# Fitting a nanobody to 6-pyruvoyl tetrahydrobiopterin synthase

This site on 6-pyruvoyl tetrahydrobiopterin synthase, from Astigmata, mixes charged and amide side chains with aromatic and aliphatic ones. A binder must cover the greasy parts without stranding polar groups that would otherwise be paired with water. Nothing here has been assayed: all structures and binding effects are model predictions.

Target: MSTIKPLIYLTRIEKFSSAHRLFNQHYNDERKNVDTFGKCTNIHGHNYTLEVTIKGPVNERTGMVMNIVDLKKIIEDNVLNLLDHKYIDKDVEYFFDNGQSPVISTSENICIFIWQQIVKHLPNTVKLHCIKLHETDKNKVKYYGESV

Starting nanobody: QVQLVESGGGVVQPGRSLRLSCAASGSIDDNFILGWYRQAPGKQRELVASINVFVNLKNYADSVKGRFTISRDNSKNTMYLQMNSLKPEDTAVYYCYARRYSTSAGKRSKGESYWGQGTQVTVSS

The predicted pose of the binder on its target:
């Protein structure tokens, strides 16, 4: 029989500030961007709050799901250093390359990008459960790595 | 480092279908966005469809949504664009596109965008 271990969810919270705008360079009617995105077609900034939730068993020798210092470093190196104090649509290559912007910098797409950046660096003993990104106190997105 | 070769272009009547293929030579890892762009005479090159390799997230231009489908076959290192219900407005040179985005802080990747040679698609009576 397998050993039964408690499954623990661990959340690390970080903050960063970025500028962006919402603009689809492939709309052939300039008015369509304004109709679709309104004021968000202008450059503006947000103070984001990022919640990273991992899950896994408690390691019997350490008493931890994962060392939180290691999780902090993964988030800093692979997310915060790429996004914090950046203009996302010019400074972050996922969203902009040589005049091409194949990914619009919505909170949804930023959240998906953050998922990618974290999940690739986690140890195989834990799983990434959820990325929750707060764009404002009232506007939040979550991603569980799921598809329809 | 990566080379892209398109095939499947041609001349077709409105309402018909074509399937474009893009064979990649070289390694396509999870840090790629792949896509199809097109350029009609006198116009700027525009995104038609893209796919984020890691999460398999697909995006389409409004003008092709519901008619075109992007897909991949990892075993053949090949990307496809299925183009249904073609219209004269779809006439363009279609380019396969691959872009490896940087995962390193503060560094921009230069010259890591890759383009195919283009394949002509003409939709006319």
């Amino acid at each position: 029989m397998s050993t039964i271990k408690p499954l623990i969810y661990l959340t690390r919270i970080e903050k960063f500030s970025s500028a962006h705008r919402l603009f689809n360079q492939h709309y052939n009617d300039e008015r369509k961007n304004v109709d679709t995105f309104g004021k968000c077609t202008n450059i503006h900034g947000h103070n984001y709050t990022l919640e990273v939730t991992i899950k896994g068993p408690v390691n019997e020798r350490t008493g931890m799901v994962m060392n939180i210092v290691d999780l902090k470093k993964i988030i800093e190196d692979n997310v915060l250093n790429l996004l914090d104090h950046k203009y996302i649509d010019k400074d972050v290559e996922y969203f902009f390359d040589n005049g091409q912007s194949p990914v619009i910098s919505t909170s949804e797409n930023i959240c998906i990008f953050i998922w990618q950046q974290i999940v690739k660096h986690l140890p195989n003993t834990v799983k990434l459960h959820c990325i929750k990104l707060h764009e404002t106190d009232k506007n939040k997105v979550k991603y569980y790595g799921e598809s329809v | 480092q990566v080379q892209l070769v398109e095939s499947g272009g041609g001349v077709v009547q409105p309402g018909r279908s074509l399937r474009l293929s893009c064979a990649a030579s070289g390694s396509i890892d999870d840090n790629f966005i792949l896509g199809w762009y097109r350029q009609a005479p006198g116009k700027q090159r525009e995104l038609v469809a893209s796919i984020n390799v890691f999460v398999n997230l697909k995006n389409y231009a409004d003008s092709v949504k519901g008619r075109f489908t992007i897909s991949r076959d990892n075993s053949k290192n090949t990307m496809y664009l299925q183009m249904n219900s073609l219209k004269p407005e779809d006439t363009a040179v279609y380019y396969c596109y691959a872009r490896r985005y940087s995962t390193s802080a503060g560094k921009r990747s230069k010259g890591e965008s890759y383009w195919g040679q283009g394949t002509q698609v003409t939709v006319s009576s």

Numbering is sequential along each chain rather than following an antibody scheme. Each mutant is made from, and compared with, the best so far, called the working design.

1. In the binder, Asn31 hydrogen-bonds to target Lys120, Tyr101 meets target Glu93, Tyr94 and Gln116, and the Ser109 backbone bonds to Glu93. Would asparagine 31 to glutamine, tyrosine 101 to lysine and serine 109 to arginine make the complex more or less stable? Much less stable, the model predicts, with no reliable pose. Losing the ring may matter, but the substitutions cannot be separated.

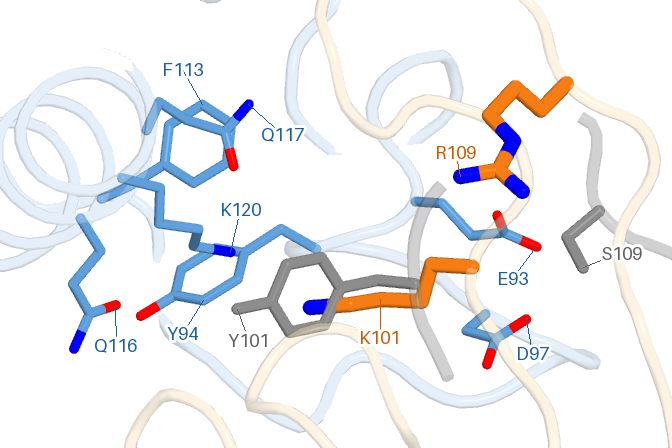
Tyrosine 101 to lysine and serine 109 to arginine near target Glu93 and Tyr94, with old side chains gray, new ones orange and target residues blue. Each close-up shows one of several predicted models, with close polar atoms joined by dashes; only those that persist from model to model count as bonds in the text.

2. Binder Arg99, in CDR3, packs against target Asp97 and forms a salt bridge with it. Is arginine 99 to asparagine worth synthesizing for tighter binding? No, it is predicted to bind worse, and its placement is uncertain. A short, neutral amide probably replaces neither the charge nor the contact surface.

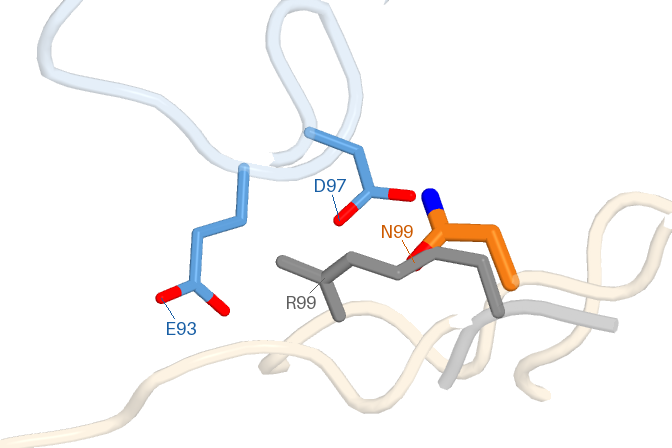
Arginine 99 to asparagine beside target Glu93 and Asp97.

3. Binder Arg99, Tyr101 and Ser109 engage target Asp97, Tyr94 and Glu93 respectively. Would I regret ordering arginine 99 to phenylalanine, tyrosine 101 to phenylalanine and serine 109 to glycine? No, predicted binding improves, and this becomes the working design. Phe99 lies against all three target residues, Phe101 stays on Tyr94, and Gly109 only grazes Glu93. Broader packing may outweigh the lost salt bridge and hydrogen bonds, though no single substitution can claim the credit.

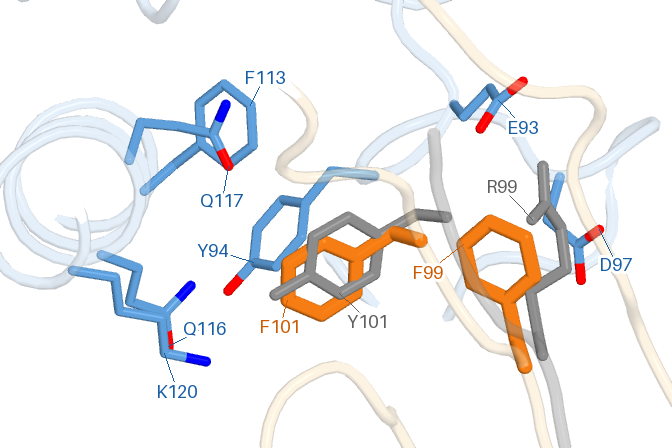
Arginine 99 and tyrosine 101, each to phenylalanine, near target Glu93, Tyr94 and Asp97.

4. Binder Asp30 brushes target Lys120, while Phe99 and Phe101 share target Tyr94. Is combining aspartate 30 to leucine, phenylalanine 99 to methionine and phenylalanine 101 to leucine harmful or helpful? Very harmful in the model, which finds no convincing arrangement. Greasiness may be no substitute for flat rings, although position 30 could also be responsible.

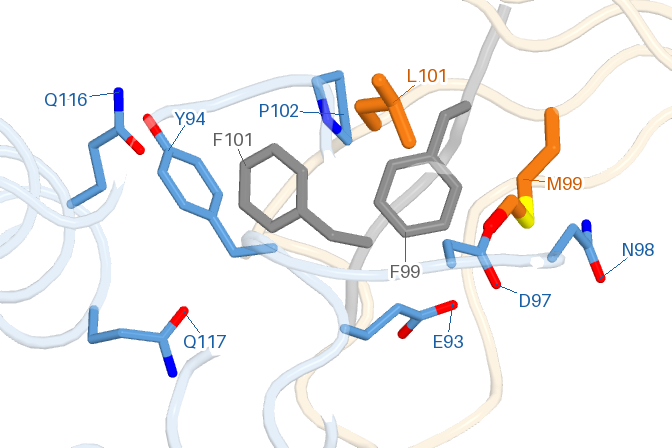
Phenylalanine 99 to methionine and phenylalanine 101 to leucine near target Tyr94 and Asp97.

5. In CDR3, Thr103 rests on target Gln117, Ala105 skims target Asp77 and Asn78, and Gly109 grazes target Glu93. What do threonine 103 to glycine, alanine 105 to serine and glycine 109 to valine do to stability? Predicted stability falls sharply, and no dependable pose emerges. Removing one branched side chain and adding another may disturb the loop's shape.

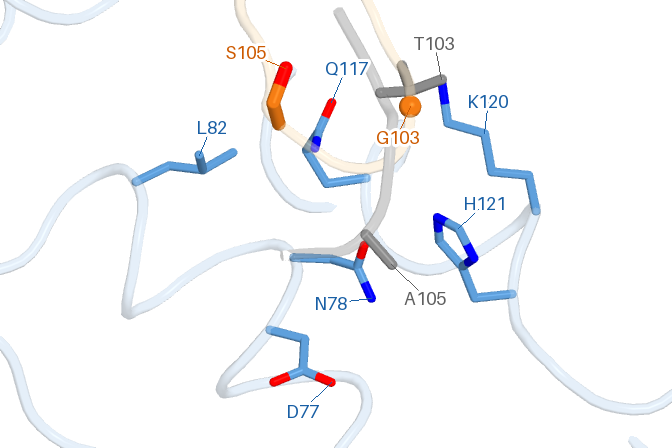
Threonine 103 to glycine and alanine 105 to serine near target Asn78 and Gln117.

6. Binder Gly111 hydrogen-bonds to target Glu93 through its backbone. Is glycine 111 to alanine worth making? Likely yes: predicted binding improves, and the working design adopts it. Ala111 packs against Glu93, and its methyl group may also steady CDR3. Elsewhere, the binder gains contacts with target His26, Tyr27 and Lys120 while giving up some at Gln100 and Pro102.

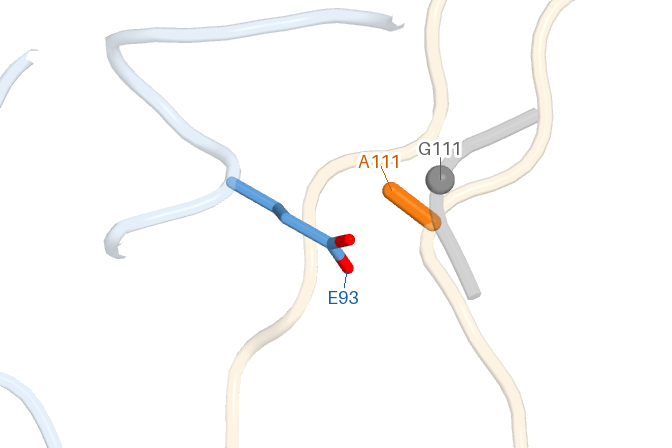
Glycine 111 to alanine beside target Glu93.

7. Binder Ile33, in CDR1, sits against target Tyr94. Would I regret isoleucine 33 to methionine? Probably, as predicted binding gets much worse and the model cannot settle on a pose. Methionine is also hydrophobic, so isoleucine's compact, branched shape seems to matter.

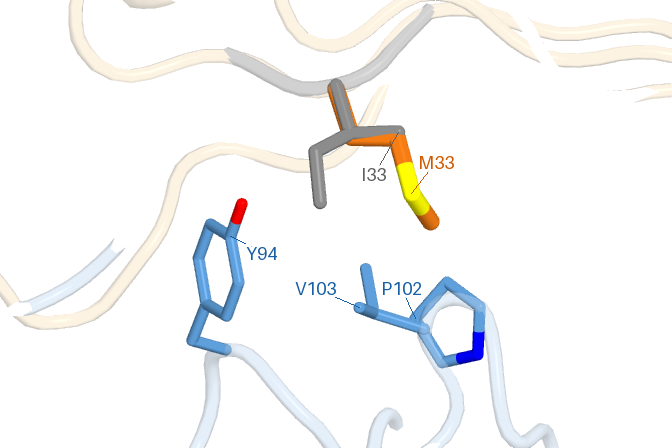
Isoleucine 33 to methionine, laid onto the working design's pose near target Tyr94, Pro102 and Val103.

8. Binder Tyr97 hydrogen-bonds to target Asp97. Does tyrosine 97 to valine harm or help the complex? It is predicted to do serious harm, leaving no trustworthy pose. Valine has neither the hydroxyl nor the reach, so the carboxylate probably loses a partner.

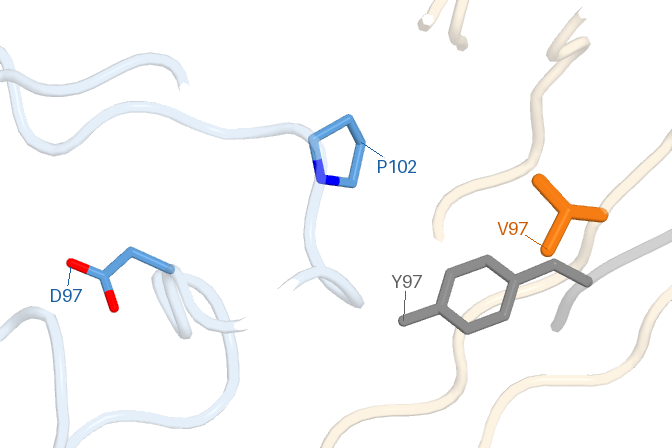
Tyrosine 97 to valine near target Asp97 and Pro102.

9. Binder Phe101 now lies against target Tyr94 and Phe113. Would phenylalanine 101 to aspartate leave the complex more or less stable? Far less stable, by prediction, and the binder's position becomes uncertain. A carboxylate is probably costly to bury among aromatic rings, especially near target Glu93.

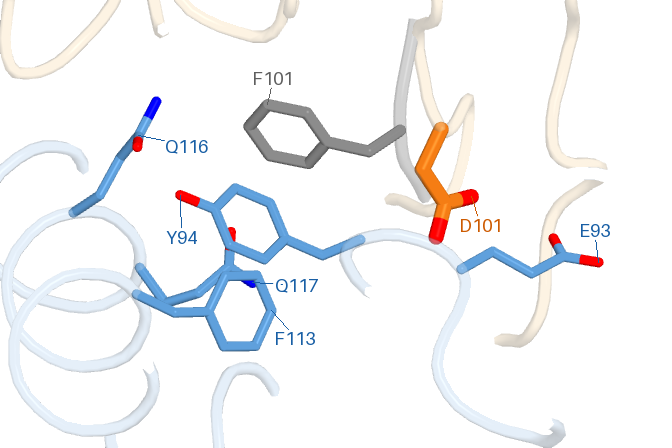
Phenylalanine 101 to aspartate, laid onto the working design's pose near target Glu93, Tyr94 and Phe113.

10. Binder Phe54, in CDR2, covers target Gln116, Val119 and Lys120, Phe99 spans target Tyr94 and its neighbors, and Ser113 bonds to target Asp97. Is a mutant with phenylalanine 54 to tyrosine, phenylalanine 99 to asparagine and serine 113 to histidine worth synthesizing? No, it is expected to bind far worse, and it docks unreliably. Asn99 is a suspect, having fared poorly alone, but the others may contribute.

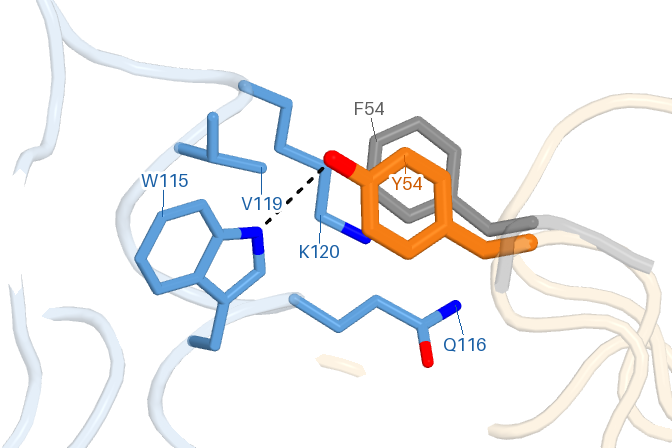
Phenylalanine 54 to tyrosine near target Trp115, Gln116, Val119 and Lys120.

11. Binder Asn52 hydrogen-bonds to target Tyr94 and Gln116, Phe101 contacts target Tyr94 and Phe113, and Ser104 skims target Leu82. Would I regret ordering asparagine 52 to threonine, phenylalanine 101 to glycine and serine 104 to asparagine? Probably: predicted binding drops steeply, with no credible pose. Stripping away the ring and the amide could leave Tyr94 poorly supported.

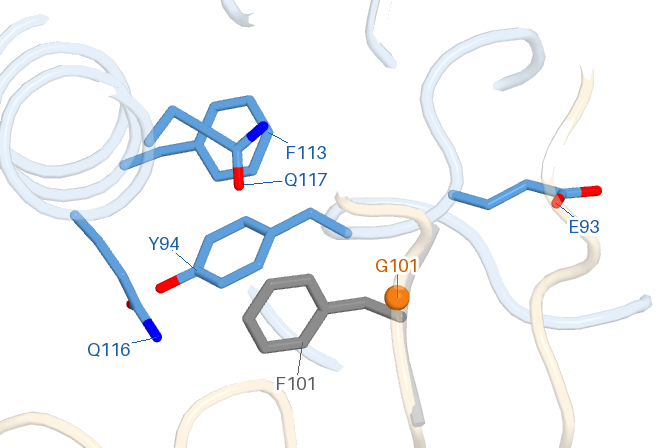
Phenylalanine 101 to glycine, laid onto the working design's pose near target Tyr94 and Phe113.

12. The backbone of binder Thr103 hydrogen-bonds to target Gln117. Is threonine 103 to glycine, on its own, harmful or helpful? Harmful, the model says. The bond survives, but contacts shift elsewhere, and binder Phe99 loses target Pro102. Glycine may loosen the loop, though the local contacts do not explain the result.

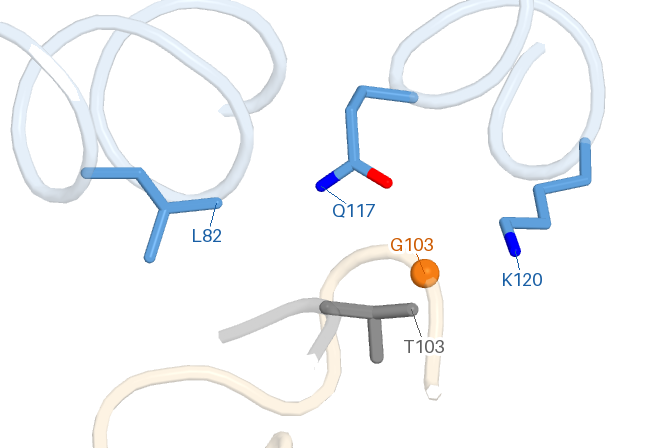
Threonine 103 to glycine near target Leu82, Gln117 and Lys120.

13. Binder Ile33 still rests on target Tyr94. Would isoleucine 33 to aspartate raise or lower stability? The prediction is a large fall, without a well-defined pose. Charge probably suits this nonpolar spot badly, and, like methionine, aspartate lacks isoleucine's shape.

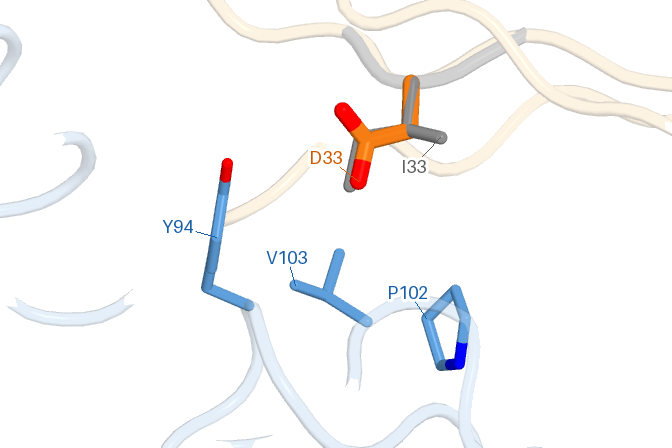
Isoleucine 33 to aspartate, laid onto the working design's pose near target Tyr94, Pro102 and Val103.

14. Binder Asp30 now makes a backbone hydrogen bond to target Lys120. Is aspartate 30 to tryptophan worth making? No, its predicted binding is far worse. Trp30 packs against the lysine, but that bond disappears, along with the one from binder Asn31. The bulky ring may displace CDR1, and it removes a negative charge near the lysine.

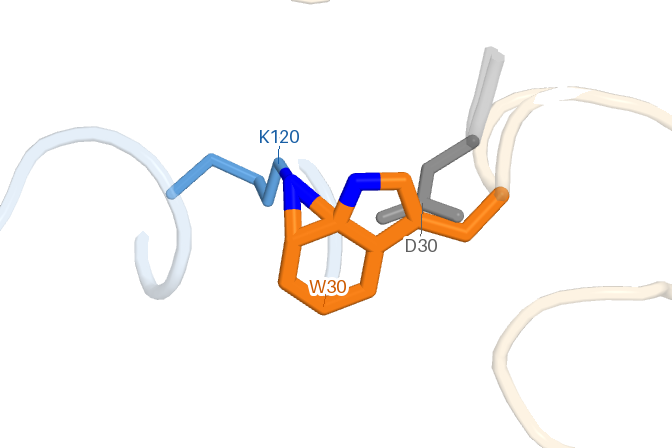
Aspartate 30 to tryptophan beside target Lys120.

15. Binder Phe99 and Phe101 flank target Tyr94, and Ala111 touches target Glu93. Would I regret phenylalanine 99 to arginine, phenylalanine 101 to tyrosine and alanine 111 to tyrosine? Probably, since modelled binding is much worse. Arg99 regains its salt bridge to target Asp97, Tyr101 bonds to target Gln116, and Tyr111 bonds to the Asp97 backbone. However, some contacts with target His26, Tyr27 and Lys120 vanish. The new polar pairings may not repay the cost of shedding water.

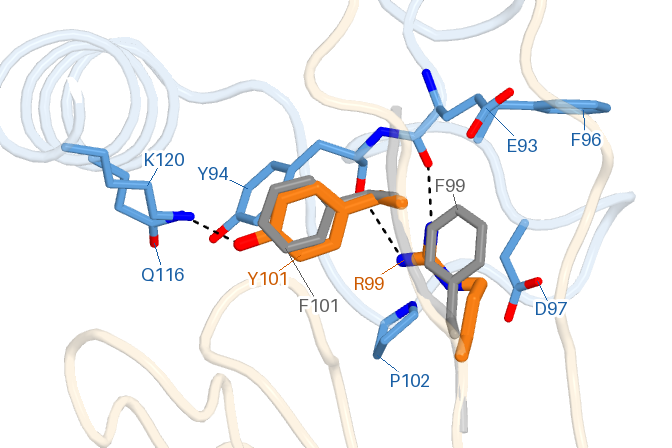
Phenylalanine 99 to arginine and phenylalanine 101 to tyrosine near target Tyr94, Asp97 and Gln116.

16. Binder Asn52 bonds to target Tyr94 and Gln116, Ser104 skims target Leu82, and Arg108 has no lasting partner. Is combining asparagine 52 to glutamine, serine 104 to arginine and arginine 108 to lysine harmful or helpful? Helpful, the model predicts, and all three enter the working design. Gln52 keeps the Tyr94 bond, trades Gln116 for target Asn109, and packs against target Val103. Arg104 only brushes target Asp77, Asn78 and Leu82, while Lys108 stays unengaged. Glutamine's extra reach is a plausible cause, but it is not tested alone.

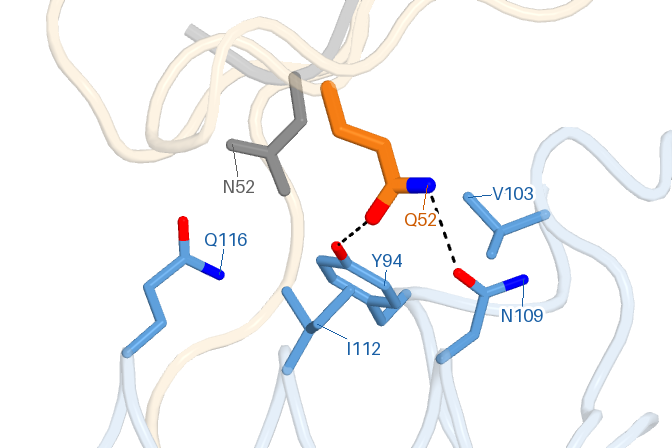
Asparagine 52 to glutamine near target Tyr94, Val103, Asn109 and Gln116.

Mutant 16 is the best overall, with a confidently modelled interface and far better predicted binding than the start. It carries Gln52, Phe99, Phe101, Arg104, Lys108, Gly109 and Ala111.

Final nanobody: QVQLVESGGGVVQPGRSLRLSCAASGSIDDNFILGWYRQAPGKQRELVASIQVFVNLKNYADSVKGRFTISRDNSKNTMYLQMNSLKPEDTAVYYCYAFRFSTRAGKKGKAESYWGQGTQVTVSS

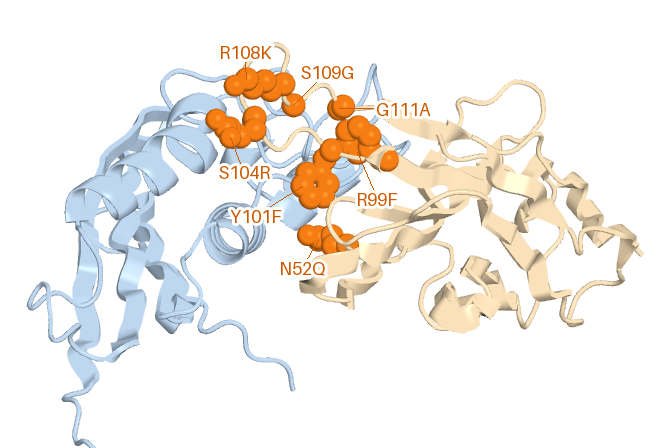
The final complex, with the target pale blue, the binder pale orange and side chains that differ from the start as orange spheres.

## What this target wants

The predictions favor surrounding target Tyr94 with well-fitting nonpolar side chains: isoleucine at binder position 33 and phenylalanines at 99 and 101, joined by a long amide at 52. Around target Asp97, they favor keeping binder Tyr97 and Ser113 as hydrogen-bond partners. Alanine suits binder position 111, against target Glu93, and threonine is preferred to glycine at 103.

At the edges of the modelled interface, binder Phe54 and Val55 cover the target helix around Ile112 to Val119, and binder Asn31 pairs with target Lys120. Framework Leu47 and Asp62 hold target His26, Tyr27 and Lys32. These roles rest mainly on contacts, since none of these positions is varied alone.

The predictions argue against aspartate at binder position 33 or 101, methionine at 33, asparagine at 99, valine at 97 and tryptophan at 30. They also caution against adding polar contacts at the expense of close packing.